# Shaping an antibody Fv against a Hymenobacter sorting domain

The surface covered by this binder was a stretch of β-strands and neighbouring loops on the secretion system C-terminal sorting domain-containing protein from Hymenobacter. The strands displayed tyrosines, threonines, lysines and an arginine, while the loops offered leucines and glycines.

Target sequence: MELQQRSIQTEAYPNPTGRDATINFSVPRSGHVKVDVYNALGSYVTTLYDGDAKGGENNAVVLKGAQLPTGTYYYKVTSDGKTKTNRISLVK

Starting Fv: VH: QVQLVESGGGVVQPGRSLRLSCAASGFTFSNYSMHWVRQAPGKGLEWVALIRYDGSNKYYADSVKGRFTISRDNSKNTVYLQVNTLRAEDTALYYCAREESTYNSDVISGLAYWGQGTLVTVSS VL: QSVLTQPPSVSAAPGQMVTISCSGSSSNFPISEISWYQHLPGTAPKLLIYDDNNRPSGIPDRFSGSKSGTSVTLGITGLQTGDEADYYCGTDELSTETFVFGGGTKLTVL

The two are predicted to dock like this:
Amino acid sequence: MELQQRSIQTEAYPNPTGRDATINFSVPRSGHVKVDVYNALGSYVTTLYDGDAKGGENNAVVLKGAQLPTGTYYYKVTSDGKTKTNRISLVK
Amino acid sequence: QVQLVESGGGVVQPGRSLRLSCAASGFTFSNYSMHWVRQAPGKGLEWVALIRYDGSNKYYADSVKGRFTISRDNSKNTVYLQVNTLRAEDTALYYCAREESTYNSDVISGLAYWGQGTLVTVSS
Amino acid sequence: QSVLTQPPSVSAAPGQMVTISCSGSSSNFPISEISWYQHLPGTAPKLLIYDDNNRPSGIPDRFSGSKSGTSVTLGITGLQTGDEADYYCGTDELSTETFVFGGGTKLTVL
């Protein structure tokens, strides 16, 4: 079974990061996209993207770690009723 | 085609140990995190352990932590579960499963491929 | 460790529809994606739904997933006798970096 066709593509680097991490994402169809960040307890931290994106186009946003405690963070890309969640480790 | 074949199960006395193996084929093994899942007689599925694709991190269910050790040998396309200090409640069919997740992600989309299991019976 | 709660059993006639619920034990993790598994007697478990509402290749569209808050639902339409099985939800336990299954639901097709 192939799970990756027609899905949100995303990655973050560096991971672990000492300060900032770049989040790349692309969506299969044009539409509205949100990128939200949560801490290790599942509490909302911030939104890094909230706007339209063209299908197939690569996008990048930055998680700025300077004002965040060391720890585990999760980001969620939401598009067209689909979601994809990844983990970022911030180690200062 | 993806195949996972577990082995190493058997009948053992409480307090003894076994090493379970899962031989993988049909995919690039070193790209995938691997899991062990068990089902005791008359019970549901219980997640047991996972190991990251490169062996860097290992995680365990509370019920087995300190007694079980997951490991992998990417040169042999094999994941292992060392099951120590076995108890009666460890009697189960043990499955090996391949994690589906995005590149560079610890978050699990699902367990898409499973073996047929190897039976461990802990009996005095 | 979080508990995923499922009804112990559901039943319906062939051709009918059922839903199977799966809910978190508390306000955990609205961010975790849910997967669903079919476990037929004598076979390995089979992934039906991943990332809340996606079907792997080869899974018929009469199987569907949905999520609202911390509660998720597997829907099965056009029930067939071959659908009689145990069904499990599963998700990341983000706080411990582990995985958890629900207790399972036995579907009987009458």
């Amino acid at each position: 079974m192939e799970l990756q066709q027609r899905s949100i593509q995303t990655e973050a680097y560096p991971n672990p990061t000492g300060r900032d991490a770049t989040i790349n994402f692309s969506v299969p169809r044009s539409g509205h996209v949100k990128v939200d960040v949560y801490n290790a307890l599942g509490s909302y931290v911030t939104t890094l993207y909230d706007g339209d994106a063209k299908g197939g186009e690569n996008n990048a946003v930055v998680l700025k770690g300077a004002q965040l405690p060391t720890g585990t963070y999760y980001y969620k890309v939401t598009s067209d009723g689909k979601t994809k969640t990844n983990r970022i480790s911030l180690v200062k | 085609q993806v195949q996972l074949v577990e082995s190493g199960g058997g009948v053992v006395q409480p307090g003894r140990s076994l090493r379970l193996s899962c031989a993988a084929s049909g995919f690039t093994f070193s790209n995938y995190s691997m899991h062990w899942v068990r089902q005791a007689p008359g019970k549901g599925l219980e997640w047991v352990a996972l190991i990251r694709y490169d062996g860097s991190n290992k995680y365990y269910a509370d019920s087995v932590k300190g007694r079980f050790t997951i490991s992998r040998d990417n040169s042999k396309n094999t994941v292992y579960l060392q099951v120590n200090t076995l108890r009666a409640e460890d009697t189960a069919l043990y499955y090996c499963a391949r994690e589906e997740s995005t590149y560079n992600s610890d978050v699990i989309s699902g367990l898409a491929y499973w073996g047929q299991g190897t039976l461990v019976t802990v009996s005095s | 460790q979080s508990v995923l709660t499922q009804p112990p059993s559901v039943s319906a006639a062939p051709g009918q529809m059922v839903t199977i619920s799966c809910s978190g034990s508390s306000s955990n993790f609205p961010i975790s994606e849910i997967s669903w598994y079919q476990h037929l007697p004598g076979t390995a478990p089979k992934l039906l739904i991943y990332d809340d509402n996606n079907r792997p290749s080869g899974i018929p569209d009469r199987f569907s997933g949905s999520k609202s808050g911390t509660s998720v639902t597997l829907g099965i339409t056009g029930l067939q006798t071959g659908d009689e099985a145990d069904y499990y939800c599963g998700t990341d336990e983000l706080s411990t970096e582990t995985f958890v299954f629900g207790g399972g639901t036995k579907l009987t097709v009458l």

Residues are numbered sequentially along each chain, without an antibody numbering scheme. All structures and binding changes were computed, and none was measured. Each mutant was built on the best design so far, the incumbent, and compared with it.

## Heavy-chain S105N + light-chain D92E

In this binder, heavy-chain S105N + light-chain D92E was predicted to boost binding greatly, and the mutant became the incumbent. In CDR-H3, S105 had hydrogen-bonded to target N86; N105 instead bonded backbone to backbone with target R87. In CDR-L3, D92 had made no lasting contact, whereas E92 formed a salt bridge with R87, plausibly through glutamate's longer reach. The pose also shifted, bringing CDR-L1 against target A40, L41 and G42. Neither substitution could be credited alone.

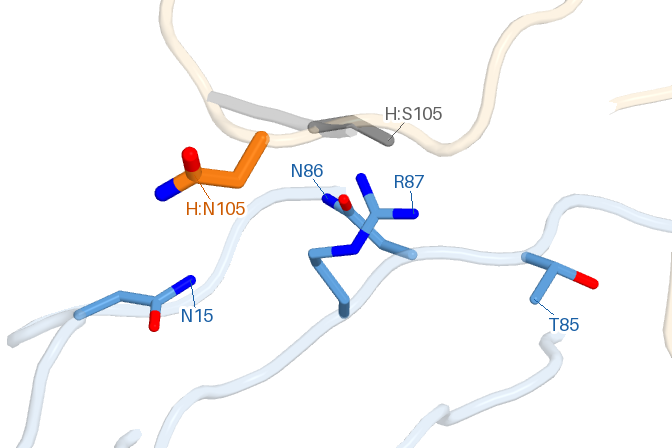
Heavy-chain S105N beside target N86 and R87, with the old side chain gray, the new one orange and target residues blue. Throughout, dashed lines are the polar contacts of just the one model drawn; the text counts only contacts that most of the models share.

## Heavy-chain E100L + light-chain N54D

For heavy-chain E100L + light-chain N54D, the computed verdict was about neutral, and the incumbent stayed. Position 100 in CDR-H3 lay against target L3 with either side chain. In CDR-L2, D54 turned a glancing contact with target K82 into a salt bridge. However, CDR-L1 lost contacts with target A40, L41 and G42, which may have offset the new charge pair.

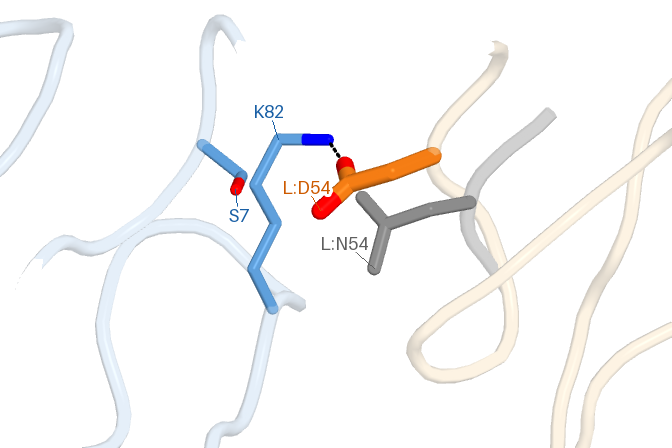
Light-chain N54D with target S7 and K82.

## Heavy-chain E100M + N105S + light-chain E92T

Carrying heavy-chain E100M + N105S + light-chain E92T, the binder was impaired in predicted binding and was set aside. M100 came away from target L3, S105 traded the backbone bond to target R87 for a bond to N86, and neutral T92 lost the R87 salt bridge. Heavy-chain D106 regained its own bridge to that arginine, apparently without making up the difference.

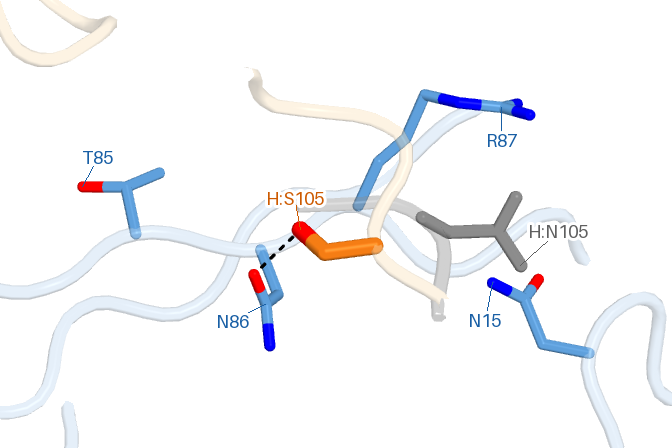
Heavy-chain N105S with target N15, T85, N86 and R87.

## Heavy-chain D106T + light-chain I31S + L94R

Modelled against the target, heavy-chain D106T + light-chain I31S + L94R showed a large loss in affinity and was dropped. No reliable pose emerged. Previously, D106 in CDR-H3 had hydrogen-bonded to target N86, I31 in CDR-L1 had rested on target Y38, G42, Y74 and K76, and L94 in CDR-L3 had lain against Y74. Polar or charged replacements probably suited this tyrosine patch poorly.

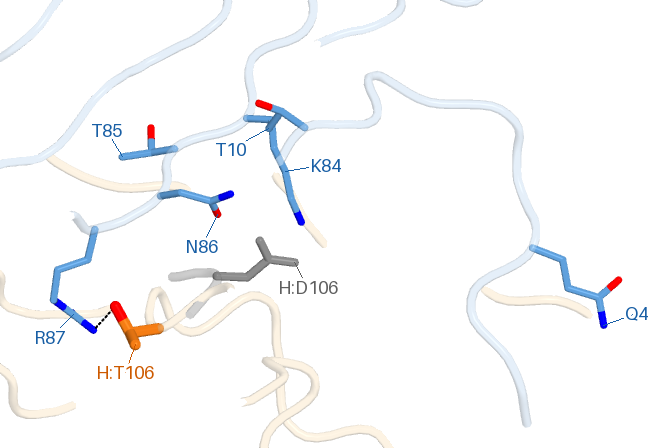
Heavy-chain D106T with target K84, T85, N86 and R87.

## Heavy-chain D106T + light-chain N28T

As a result of heavy-chain D106T + light-chain N28T, predicted affinity was gained, and both were carried forward. T106 kept the hydrogen bond to target N86, which evidently needed no charge. In CDR-L1, N28 had bonded to the backbone of target A40, while T28 settled against G42. The credit could not be divided, but the result pointed to the light-chain substitutions as the previous mutant's likelier problem.

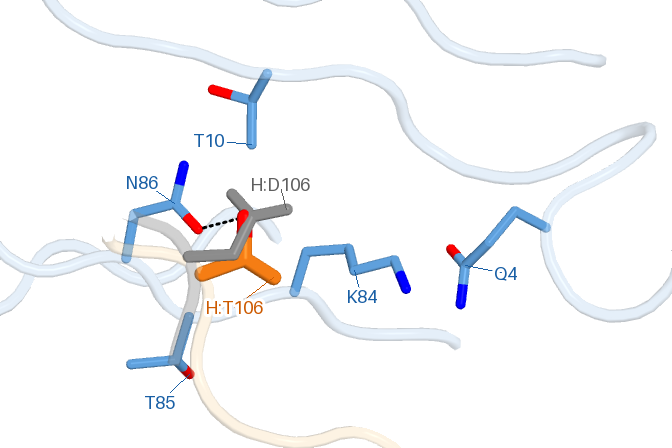
Heavy-chain D106T with target K84, T85 and N86.

## Light-chain L94I

In this binder, light-chain L94I reduced predicted binding and was not kept. Isoleucine still touched target Y74 but lacked the hydrogen bond that leucine's backbone had made to it. Light-chain S27 and E33 also lost contacts. Because the two side chains are isomers, this site appeared sensitive to shape as well as hydrophobicity.

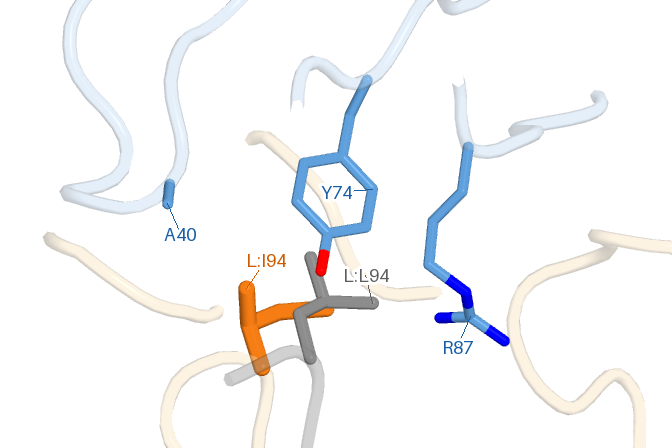
Light-chain L94I with target A40, Y74 and R87.

## Light-chain L94N + S95P

The computed verdict on light-chain L94N + S95P was strongly destabilizing for binding, so the incumbent stood. L94 had packed against and bonded to target Y74, which S95 only grazed; the mutant could not be placed with confidence. Asparagine offers less nonpolar surface and proline restricts the backbone, so either could have disturbed CDR-L3.

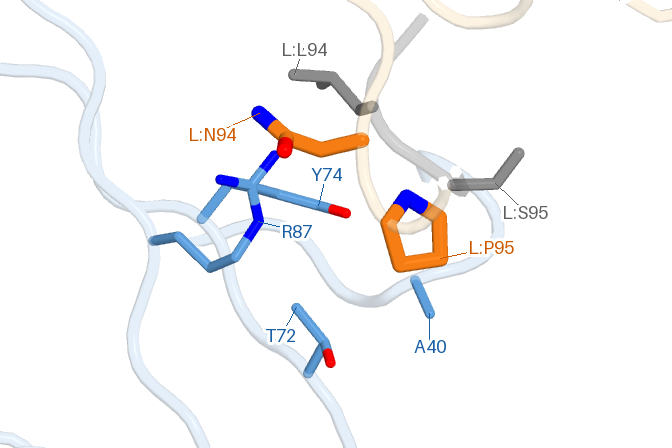
Light-chain L94N + S95P laid onto the earlier design's pose, near target T72 and Y74.

## Light-chain L94E + E97G

With light-chain L94E + E97G, the binder was predicted to be severely impaired relative to the incumbent and was discarded. Its pose was uncertain. The substitutions put a charge where leucine had covered target Y74 and removed a CDR-L3 carboxylate that had paired with target R87. Both changes may have contributed.

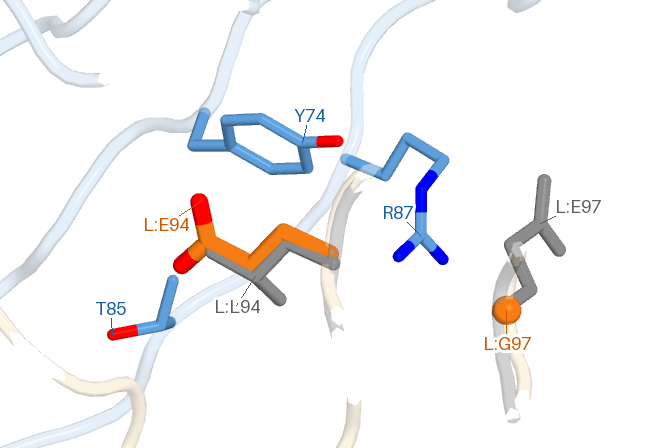
Light-chain L94E + E97G laid onto the earlier design's pose, near target Y74, T85 and R87.

## Light-chain D51T

Light-chain D51T, modelled against the target, gave essentially no change in affinity and was not adopted. In CDR-L2, D51 had formed a salt bridge with target K84, whereas T51 merely brushed T83. Light-chain E33 switched its salt bridge from target K76 to K84, suggesting that a nearby acid could cover for the missing one.

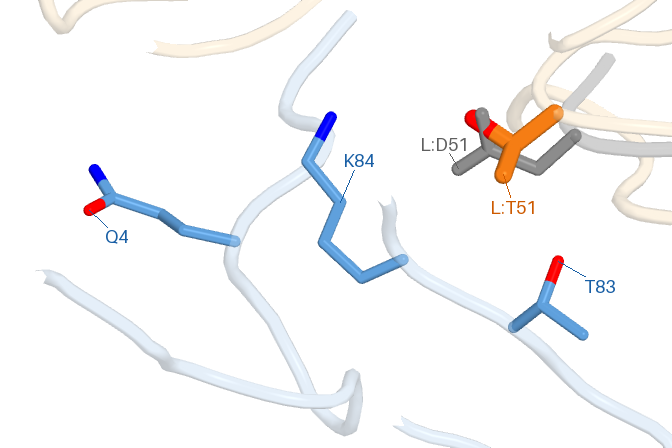
Light-chain D51T with target Q4, T83 and K84.

## Light-chain Y50G + D51E + L94R

As a result of light-chain Y50G + D51E + L94R, much predicted affinity was lost, and the incumbent remained. No dependable complex was obtained. Glycine removed the framework ring that had rested on target L3, glutamate lengthened the acid facing target K84, and arginine replaced the leucine on target Y74. Position 94 was again a suspect, though not isolated here.

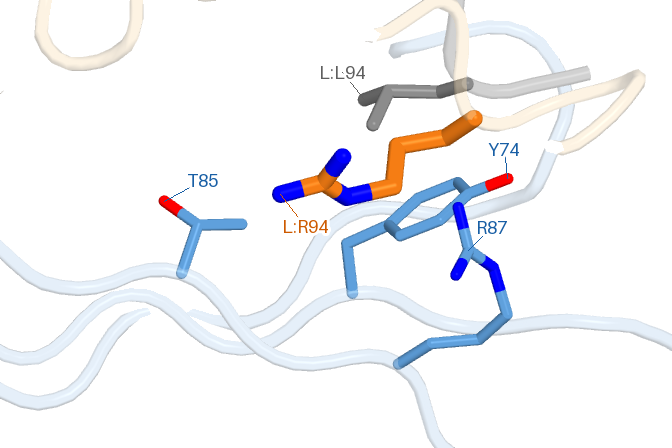
Light-chain L94R laid onto the earlier design's pose, near target Y74, T85 and R87.

## Light-chain P30G

In this binder, light-chain P30G boosted predicted binding and was carried forward. Neither residue at this CDR-L1 position held a steady contact with the target, so the contacts did not explain the gain. Glycine allows backbone angles that proline forbids, and it may have eased the loop beside light-chain I31.

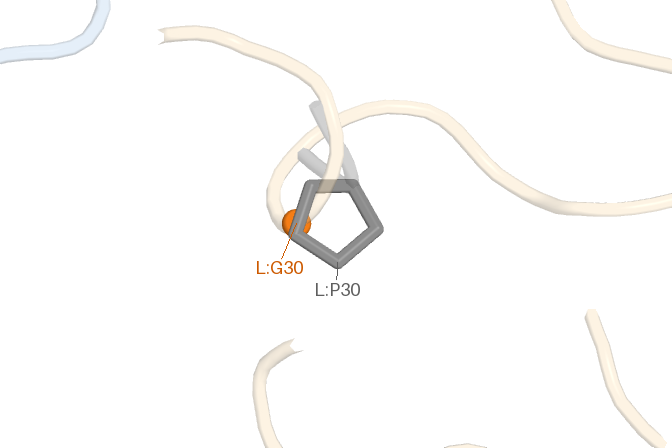
Light-chain P30G, with no target residue close enough to be drawn.

## Heavy-chain S109I + light-chain L94F

For heavy-chain S109I + light-chain L94F, the predicted verdict was strongly destabilizing for binding, and neither was kept. Position 109 in CDR-H3 went from grazing target K84 to grazing L3. F94 retained the packing and backbone bond to target Y74 and also reached T85. Meanwhile, heavy-chain T106 lost its bond to target N86, and heavy-chain V107 its backbone pairing with T85. Added bulk at either position may have dislodged CDR-H3.

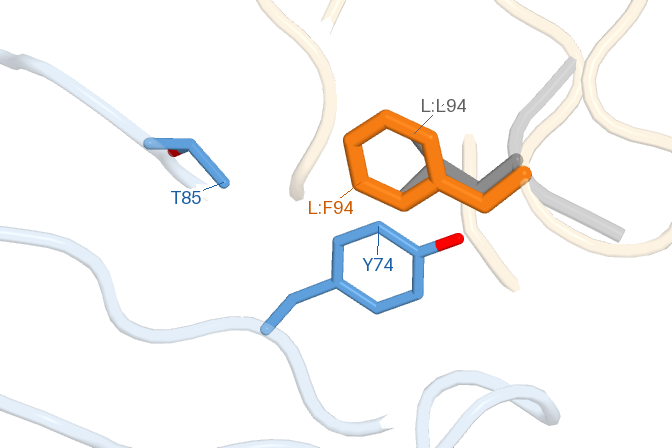
Light-chain L94F with target Y74 and T85.

## Light-chain S27T + I31Q + E97D

Carrying light-chain S27T + I31Q + E97D, the binder fell far below the incumbent in predicted binding and was dropped. Its placement was too uncertain to give new contacts. S27 had bonded to the backbone of target L41, I31 had covered target Y38 and G42, and E97 had paired with target R87. Added branching, greater polarity and shorter reach, respectively, were all possible causes.

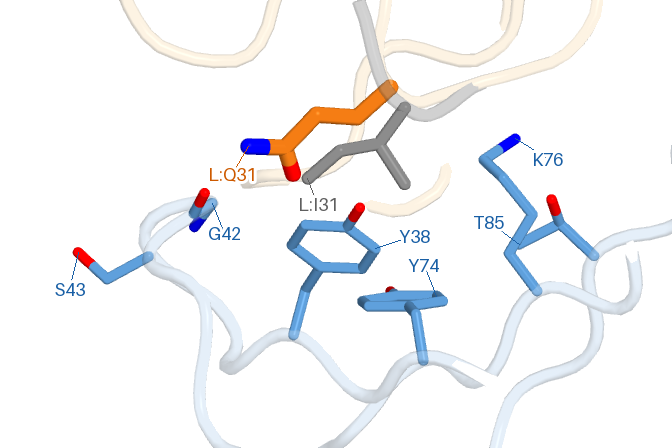
Light-chain I31Q laid onto the earlier design's pose, near target Y38, G42, Y74 and K76.

## Heavy-chain R52P

Heavy-chain R52P, assessed against the target, showed about the same computed affinity, leaving the incumbent in place. In CDR-H2, R52 had sat near the similarly positive target R87, while P52 made no stable contact. New contacts formed around target L3. Any relief of repulsion was perhaps small, or balanced by proline's constraint on the backbone.

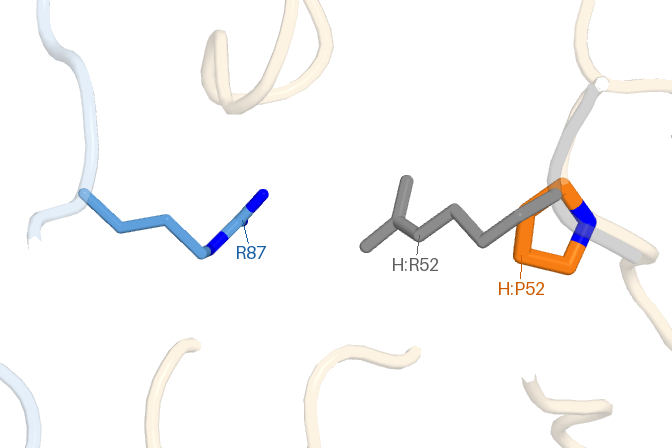
Heavy-chain R52P with target R87.

## Heavy-chain T102D + V107I + light-chain I31M

With heavy-chain T102D + V107I + light-chain I31M, predicted affinity was lost, and the incumbent held. Position 102 in CDR-H3 made no lasting contact either way. I107 spread onto target N86 and R87 but lost valine's backbone pairing with target T85. Likewise, M31 added packing on target Y74 but lost the backbone bond to K76. Broader packing seemed a poor exchange for these hydrogen bonds.

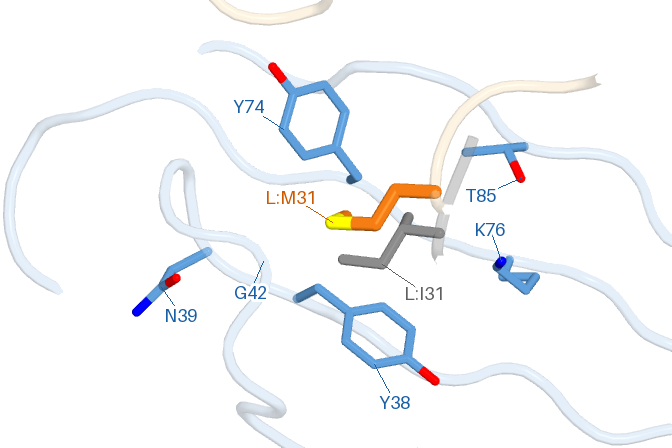
Light-chain I31M with target Y38, G42, Y74 and K76.

## Heavy-chain Y103Q + light-chain S27A + T28V

In this binder, heavy-chain Y103Q + light-chain S27A + T28V was predicted to reduce binding and was rejected. In CDR-H3, Q103 lost tyrosine's faint contact with target E11. A27 lacked serine's hydrogen bond to the backbone of target L41, and V28 only skimmed L41 and G42, where threonine had packed on L41. This target loop plausibly preferred hydroxyl-bearing partners, although the heavy-chain substitution may also have mattered.

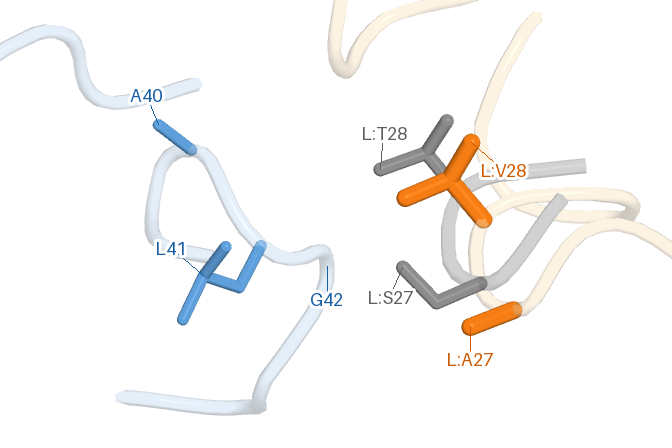
Light-chain S27A + T28V with target A40, L41 and G42.

## Heavy-chain E100L + N104H + light-chain S32A

The computed verdict on heavy-chain E100L + N104H + light-chain S32A was stabilizing for binding, and the mutant became the incumbent. By then E100 had no steady contact, whereas L100 met target L3, a natural hydrophobic pairing. Heavy-chain T106 gained a backbone bond to target R87. Heavy-chain 104 and light-chain 32 made no lasting contact before or after. Since E100L had been neutral alongside light-chain N54D, the gain may have depended on its companions or on the changed background.

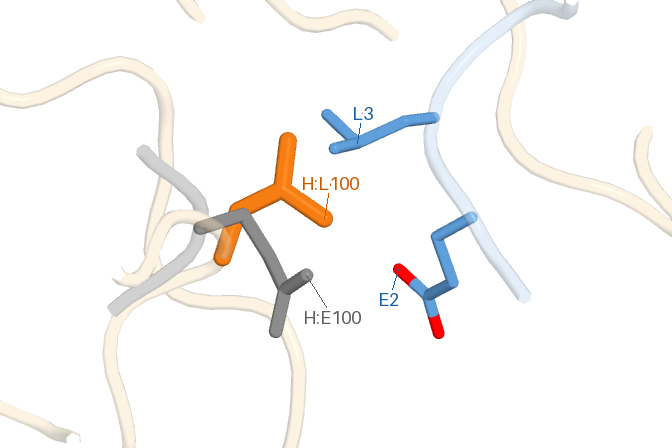
Heavy-chain E100L with target E2 and L3.

## Light-chain D51S + N54K

Carrying light-chain D51S + N54K, the binder was impaired in predicted binding, so the incumbent stayed. S51 lost the salt bridge to target K84, and K54 lay against target K82 where asparagine had hydrogen-bonded to it. Light-chain E33 lost its bridge to target K76 without taking up K84, as it had with D51T. Removing an acid while adding a base probably suited this lysine-rich surface poorly.

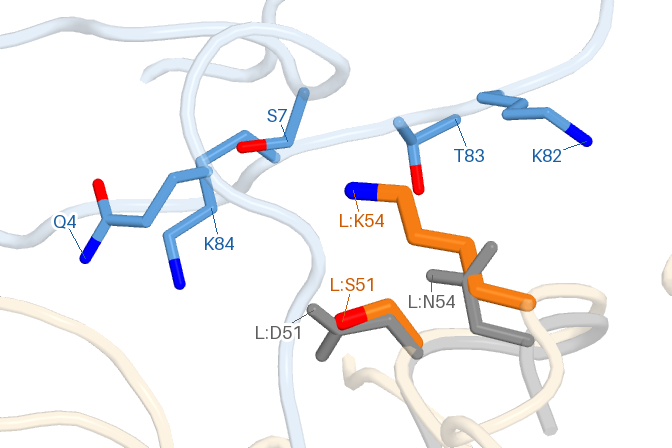
Light-chain D51S + N54K with target K82, T83 and K84.

## The best design and what the predictions favored

Best design: VH: QVQLVESGGGVVQPGRSLRLSCAASGFTFSNYSMHWVRQAPGKGLEWVALIRYDGSNKYYADSVKGRFTISRDNSKNTVYLQVNTLRAEDTALYYCARELSTYHNTVISGLAYWGQGTLVTVSS VL: QSVLTQPPSVSAAPGQMVTISCSGSSSTFGIAEISWYQHLPGTAPKLLIYDDNNRPSGIPDRFSGSKSGTSVTLGITGLQTGDEADYYCGTEELSTETFVFGGGTKLTVL

It carried heavy-chain E100L + N104H + S105N + D106T and light-chain N28T + P30G + S32A + D92E. Its predicted binding was far better than that of the starting Fv, and its interface was modelled with confidence.

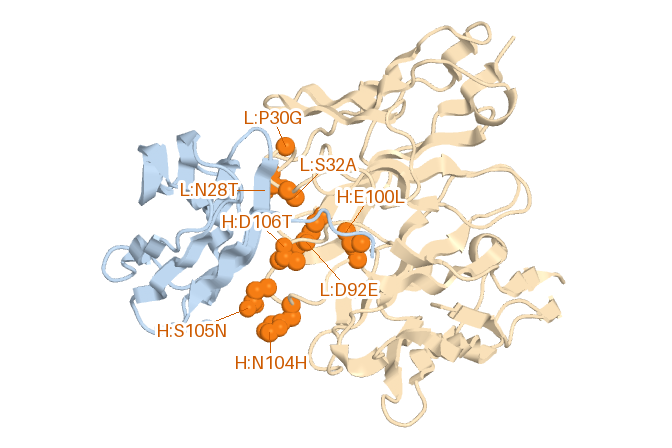
The whole final complex, with the target pale blue, the binder pale orange and side chains that differ from the start as orange spheres.

Over target Y38 and Y74, the predictions favored aliphatic side chains of a particular shape: isoleucine at light-chain 31 and leucine at light-chain 94. Every mutant that altered either fared worse, although only L94I was tested alone.

Along target T85 to R87, they favored backbone hydrogen bonds from compact residues, namely heavy-chain N105, T106 and V107, with light-chain glutamates E92 and E97 reaching the arginine. The target's lysines were met by acidic or neutral polar groups at light-chain 33, 51, 53 and 54, though the charge at 51 was dispensable on its own.

At the edges, the favored design placed hydroxyl-bearing light-chain S27 and T28 beside target L41, glycine at light-chain 30, and heavy-chain L100 and light-chain Y50 against target L3. The predictions argued against polar or charged replacements on the tyrosine patch, added positive charge near the lysines, and extra bulk that came at the expense of backbone hydrogen bonds.